The surface this binder covers, on a GH10 domain-containing protein from Brassica, is a largely hydrophobic beta strand and the helices around it. The binder, a 91-residue miniprotein, lays its own second strand alongside the target's, joining the two backbones with hydrogen bonds. Every structure and binding outcome here is computed, and none has been measured.

Target sequence: MLGVNASSRFYNLAYKLDPDVTLFVNEYNTIENPGGVTATPVKEKMEEILAYQGNENIKGAIGAQGHFSPTQPNIAYMRSALDTLGSLGLPVWITELDMPKCPNQAKYMEEILREAYSHPAVEGIIIFAGPEVIGFGQADTRGQGLQQHGDRRCN

Starting binder: MDDNSVVPSKRIEIDVPEFDDDDDDVGLTIVLKKSRDPDGSPRLEVAVSSSSGYRPVVVVSVDDDDGSITIEVAIVDEDGNIVARFRIVID

Predicted starting complex, target first:
Amino acid sequence: MLGVNASSRFYNLAYKLDPDVTLFVNEYNTIENPGGVTATPVKEKMEEILAYQGNENIKGAIGAQGHFSPTQPNIAYMRSALDTLGSLGLPVWITELDMPKCPNQAKYMEEILREAYSHPAVEGIIIFAGPEVIGFGQADTRGQGLQQHGDRRCN
Amino acid sequence: MDDNSVVPSKRIEIDVPEFDDDDDDVGLTIVLKKSRDPDGSPRLEVAVSSSSGYRPVVVVSVDDDDGSITIEVAIVDEDGNIVARFRIVID
């Protein structure tokens, strides 16, 4: 079993193997809603990694996966979470942006992309599309509409 | 002539392609990276990759009048047919 500093030691090894690569802490449920992992623990994990001896020169970045539900996005929360992730001064990426199919998918994705693109901490956005992407047509049984309780839609 | 932008807001428009559940050989990844030109002007870098056997074609344009950026992506098969389209508009 790895010790308390196992993540920091792994990052140290990766850095020694290739010091020019940007090393990410990438996490789900950080920017989408307040019930998940949230941003603060991810920020603190990166701080711990960079404080470990030998990690001072790591090129660090923070990844927020961006798996949104097929409902109206909470943009105010997303902005606040991105502020927290960006508070270390490291670049932030939305790394796996997707949303299950729904009638308002284009509108909701537009709102999310507008916030992410305009946010000063966000350096880049990776958008996933296709049947092999988690949350695309398979991740939310409500978003598929297959089970047709007439009062539950892509919301 | 005044070179300031007359467009007051940014817009992002996405036309997400529809995929069949049985079509697991077609995947699309779009990467948007914010960067700067050497003179400090904002720049948007766009990269697209797709499943084997398909080729992305990317066209980026800037509207001279309002400064909006349009990114159009088409996924083309080996016969030259467009099998998916995607468009992002940024102002």

Each variant is built on the best design so far, called the baseline, and compared with it. Swapped residues always belong to the binder.

The first variant combines K10→H, D20→W and K34→P. Loop residues K10 and D20 have no lasting contact, while K34 hydrogen-bonds to the backbone of target Y117, H119, V122 and E123. With these swaps in place, the target is predicted to be engaged worse than by the baseline. No reliable bound structure emerges. Proline lacks both lysine's amine and a backbone NH, making it the likeliest culprit, though it is not tested alone.

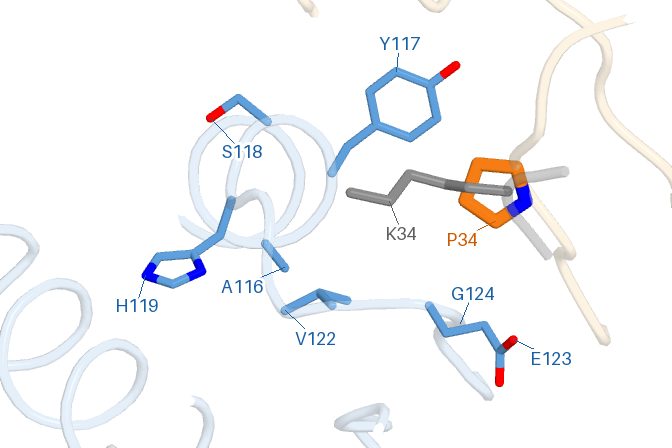
K34→P overlaid on the earlier pose near target Y117, H119, V122 and E123, with the old side chain gray, the new one orange and target residues blue. Each close-up shows one of several predicted models, with close polar atoms joined by dashes; a bond that most other predictions lack is treated as absent in the text.

L32→W changes a strand residue whose backbone pairs with target I125. Predicted binding after the swap is far worse than the baseline's. The binder can no longer be placed with confidence, perhaps because tryptophan is too bulky to let the strands meet.

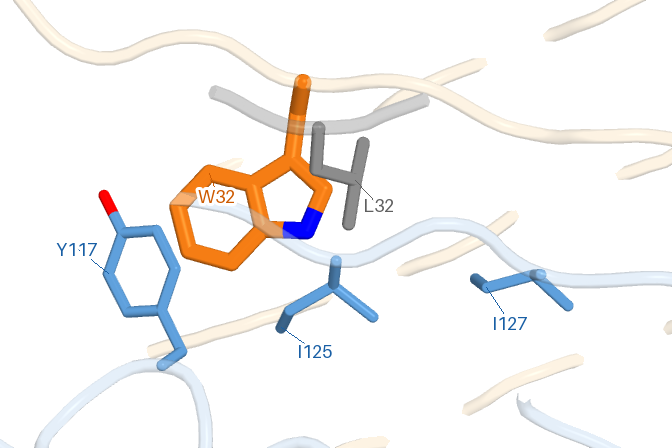
L32→W overlaid on the earlier pose, beside target Y117, I125 and I127.

K10→L replaces the loop lysine that has no steady partner. Relative to the baseline, it makes the modelled interaction stronger, and this variant becomes the baseline. The binder shifts, and L10 grazes target Y117. Leucine may suit that aromatic neighbor better than a charged group, although so light a contact explains little.

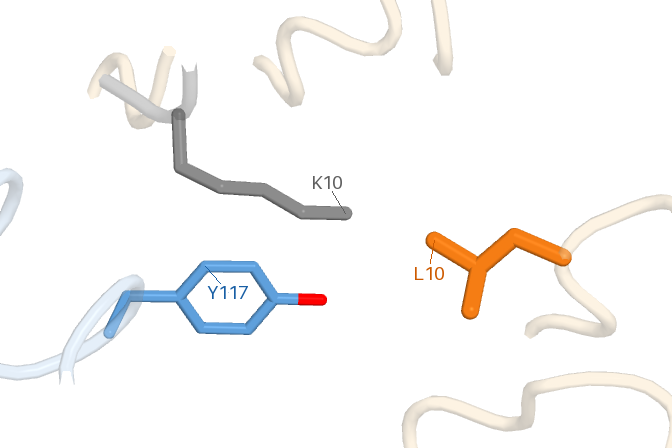
K10→L beside target Y117, with the old binder overlaid on the new pose.

P17→L, V26→E and K33→G come together. In the loops, P17 has no lasting contact and V26 brushes target G130 and P131; on the second strand, K33 rests against target W93. With these swaps, computed engagement is far worse than the baseline's. Binder L17 stays free, E26 meets target P131, and G33 only skims target E123 and G124. The binder moves, gaining contacts through I12, V16 and F19, but I88 leaves target L113 and D91 loses its salt bridge to target R114. Glycine may both uncover the tryptophan and loosen the strand, though its share is unknown.

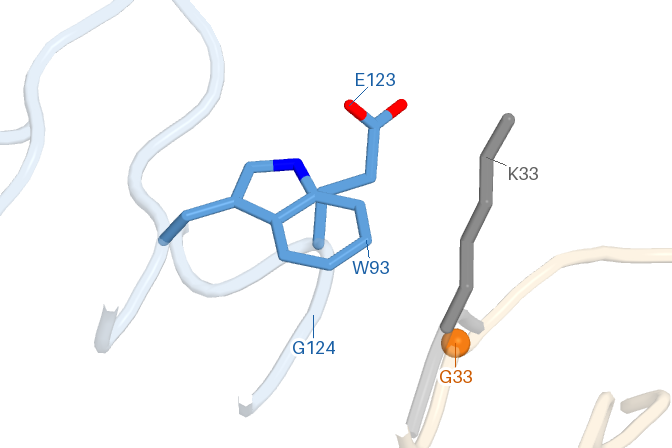
K33→G with target W93, E123 and G124.

K34→R changes the lysine that bonds to the target backbone around Y117 and lies against target E123. Binding is predicted to be worse than the baseline's. Arginine keeps the hydrogen bonds, but the pose shifts and binder K33 takes over the packing against target E123. Positive charge alone seems insufficient, and lysine's smaller tip may fit better.

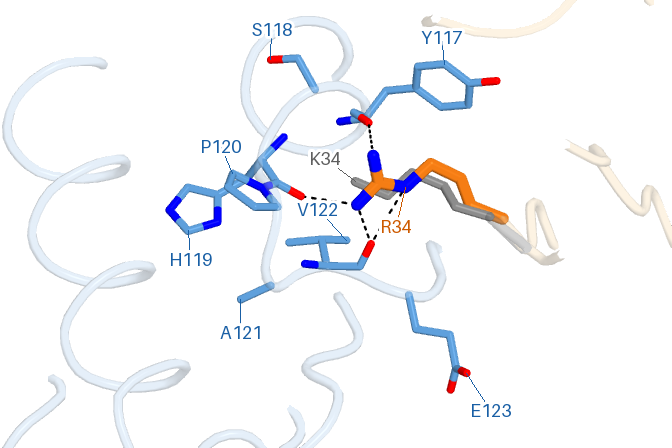
K34→R among target Y117, H119, V122 and E123.

F86→Y adds a hydroxyl to a sixth-strand ring that lightly touches target I127 and V133. Relative to the baseline, it weakens the predicted interaction. Y86 grazes target A129 instead, and as the binder moves, I88 loses target L113. A polar group may sit poorly in these greasy surroundings.

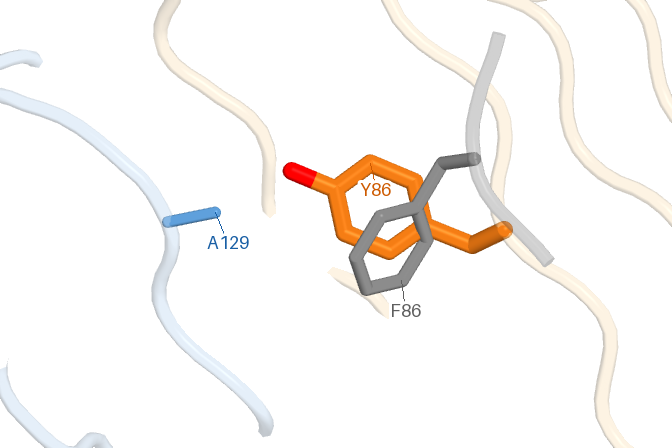
F86→Y near target A129, with the old binder overlaid on the new pose.

Another variant carries I30→Y, K34→E and I88→T. I30 pairs with and leans on target I127, K34 holds its cluster of backbone groups, and I88 sits against target L113. With all three in place, modelled engagement is far worse than the baseline's. No dependable pose results. Glutamate's side chain cannot donate lysine's hydrogen bonds, but a bulkier residue 30 or a more polar residue 88 could also contribute.

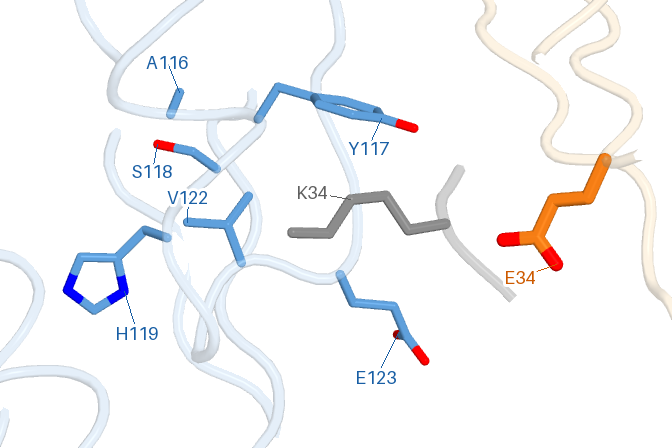
K34→E overlaid on the earlier pose, near target Y117, H119, V122 and E123.

L28→W, I30→W and R85→Y introduce three aromatics. L28 and I30 pair with target A129 and I127 respectively, while R85, on the sixth strand, has no stable contact. Predicted binding is worse than the baseline's. The backbone pairing survives, and W28 reaches target I134, W30 target L113, and Y85 target L146. The added contacts do not explain the loss; the large rings may push the binder into a poorer position.

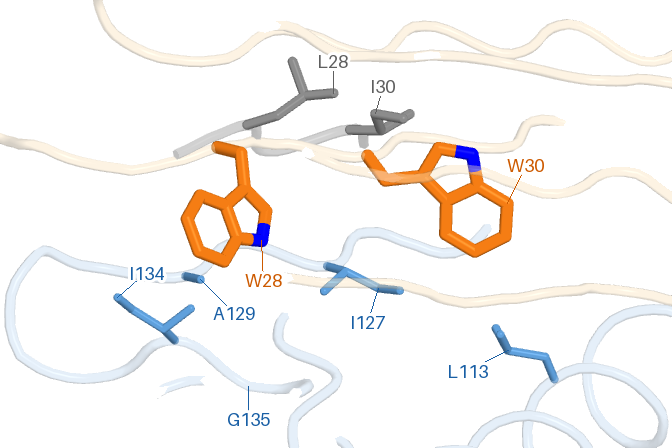
L28→W and I30→W with target L113, I127, A129 and I134.

V26→L, V76→R and V89→I replace three valines. V26 brushes target G130 and P131, fifth-strand V76 has no regular partner, and sixth-strand V89 just reaches target E110. Together the swaps make the computed interaction weaker than the baseline's. In the shifted pose, L26 skims target A129, and neither R76 nor I89 holds a contact. Such faint changes offer no clear cause.

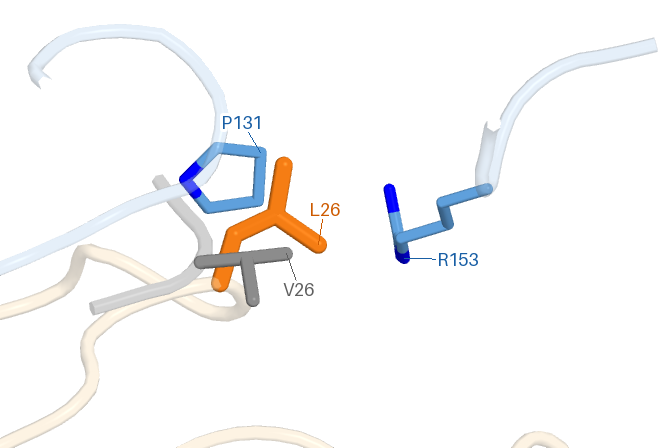
V26→L with target P131 and R153, the old binder overlaid on the new pose.

V26→L appears again, with L28→K and I69→V. V26 lies near target P131, L28 against target A129, and fifth-strand I69 against target Y117. With these swaps, the target is expected to be engaged worse than by the baseline. K28 keeps leucine's contacts, but L26 and V69 have no steady partners. Shortening residue 69 may cost useful packing, although L26 is common to this setback and the previous one.

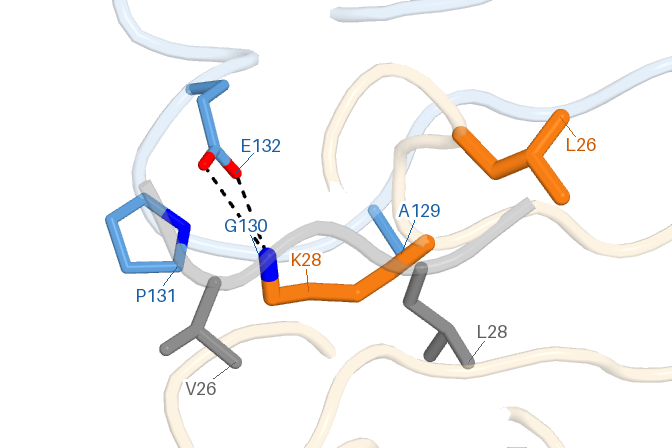
L28→K and V26→L beside target A129, G130, P131 and E132.

I90→L reshapes a sixth-strand side chain resting on target Y117. Predicted binding is on par with the baseline's, so the swap is not kept. L90 meets the same ring despite a shift in pose, suggesting that either hydrophobic shape serves.

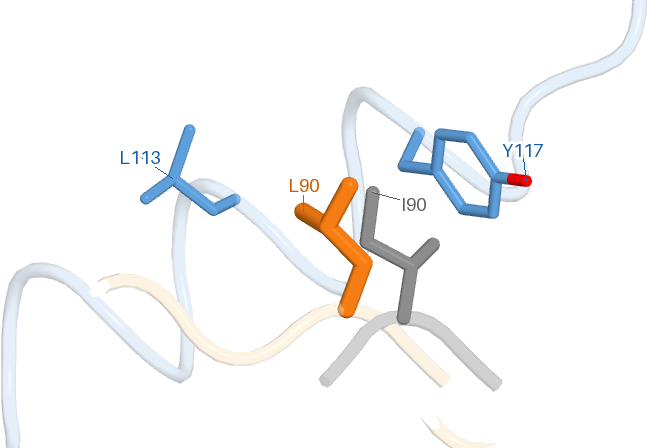
I90→L with target L113 and Y117.

L10→R, L32→K and I69→A alter three nonpolar residues. L10 grazes target Y117, I69 presses against it, and L32 both pairs with and leans on target I125. Relative to the baseline, the modelled interaction becomes far weaker. No trustworthy pose is found. Adding two charges and trimming a side chain probably disrupts a hydrophobic cluster, though the effects cannot be separated.

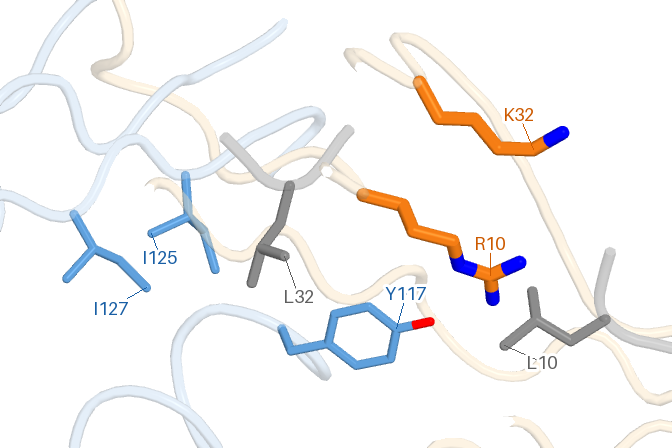
L32→K and L10→R overlaid on the earlier pose, near target Y117, I125 and I127.

Next come G27→F, I88→Y and D91→E. G27, on the second strand, lightly touches target A129 and P131, and I88 meets target L113. Terminal D91 forms a salt bridge with target R114 but sits near the like charge of target E110. With these swaps, predicted engagement is better than the baseline's, and all three carry forward. In a shifted pose, F27 bonds to the backbone of target A129 and covers target G130, P131 and I134. Y88 spans target M109 and L113, and E91 keeps the salt bridge. Fuller packing and reduced repulsion are both plausible contributors.

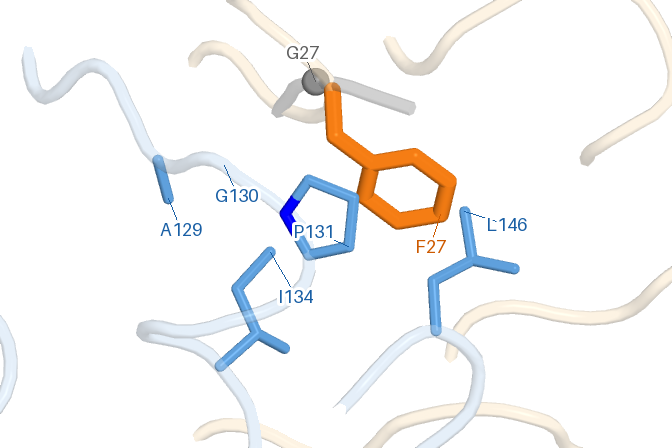
G27→F with target A129, G130, P131 and I134, the old binder overlaid on the new pose.

D15→E and E91→N change a first-strand residue with no steady contact and the salt-bridge partner of target R114. Computed binding is better than the baseline's, and both swaps are kept. E15 remains free, while N91 gives up the bridge to hydrogen-bond with target E110. Binder V89 now nestles against that glutamate, and T29 against target R9. A neutral amide may suit the acidic neighbor, though E15 cannot be ruled out.

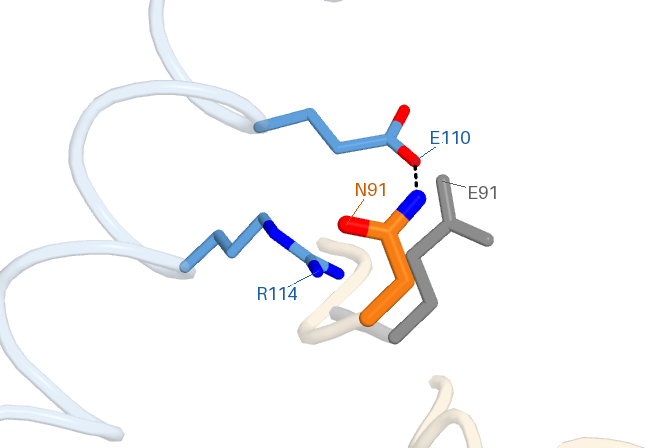
E91→N with target E110 and R114.

V89→S replaces the valine lying against target E110. Relative to the baseline, it makes the predicted interaction weaker. The backbone of S89 hydrogen-bonds to target E110 and R114, but binder N91 loses its hold on the glutamate. Valine's packing and preference for strands may help keep the terminus positioned.

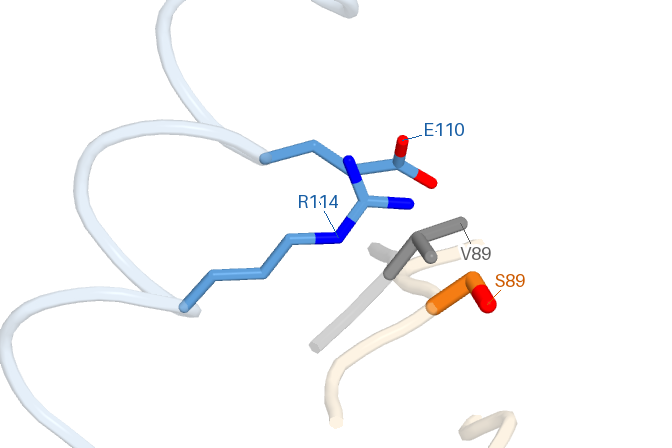
V89→S with target E110 and R114.

The best design overall carries K10→L, D15→E, G27→F, I88→Y and D91→N. It is predicted to bind far better than the start, with a confidently modelled interface.

Final binder: MDDNSVVPSLRIEIEVPEFDDDDDDVFLTIVLKKSRDPDGSPRLEVAVSSSSGYRPVVVVSVDDDDGSITIEVAIVDEDGNIVARFRYVIN

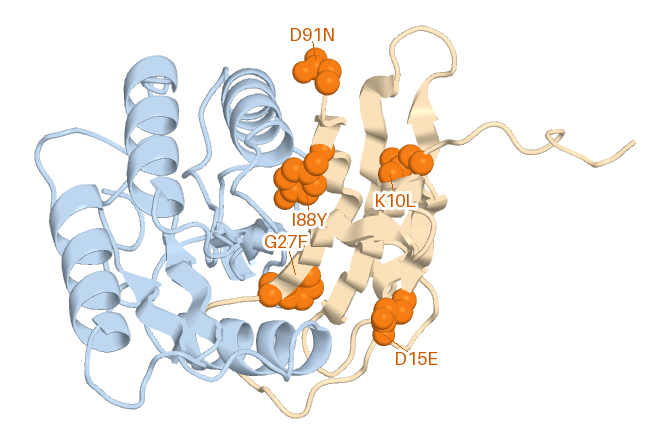
The whole final complex, with the target pale blue, the binder pale orange and side chains that differ from the start as orange spheres.

The predictions favor a binder whose residues 27 to 34 run along the target's strand, pairing with target A129, I127, I125 and E123. At one end, binder F27 covers target P131 and I134; at the other, K34 donates hydrogen bonds to the target backbone. Between them, the favored design keeps medium-sized aliphatic residues at 28, 30 and 32, with V31 and K33 against target W93. Along the neighboring helix, the predictions favor nonpolar residues at binder 10, 69 and 90 near target Y117, with isoleucine or leucine serving at 90. Binder Y88 against target M109 and L113, and V89 and a neutral N91 beside target E110, complete that face.

The predictions argue most directly against tryptophan at binder position 32, arginine at 34, tyrosine at 86 and serine at 89. Combined swaps add less certain warnings against proline or glutamate at 34, glycine at 33, large rings at 28 and 30, and new charges in the hydrophobic cluster near target Y117.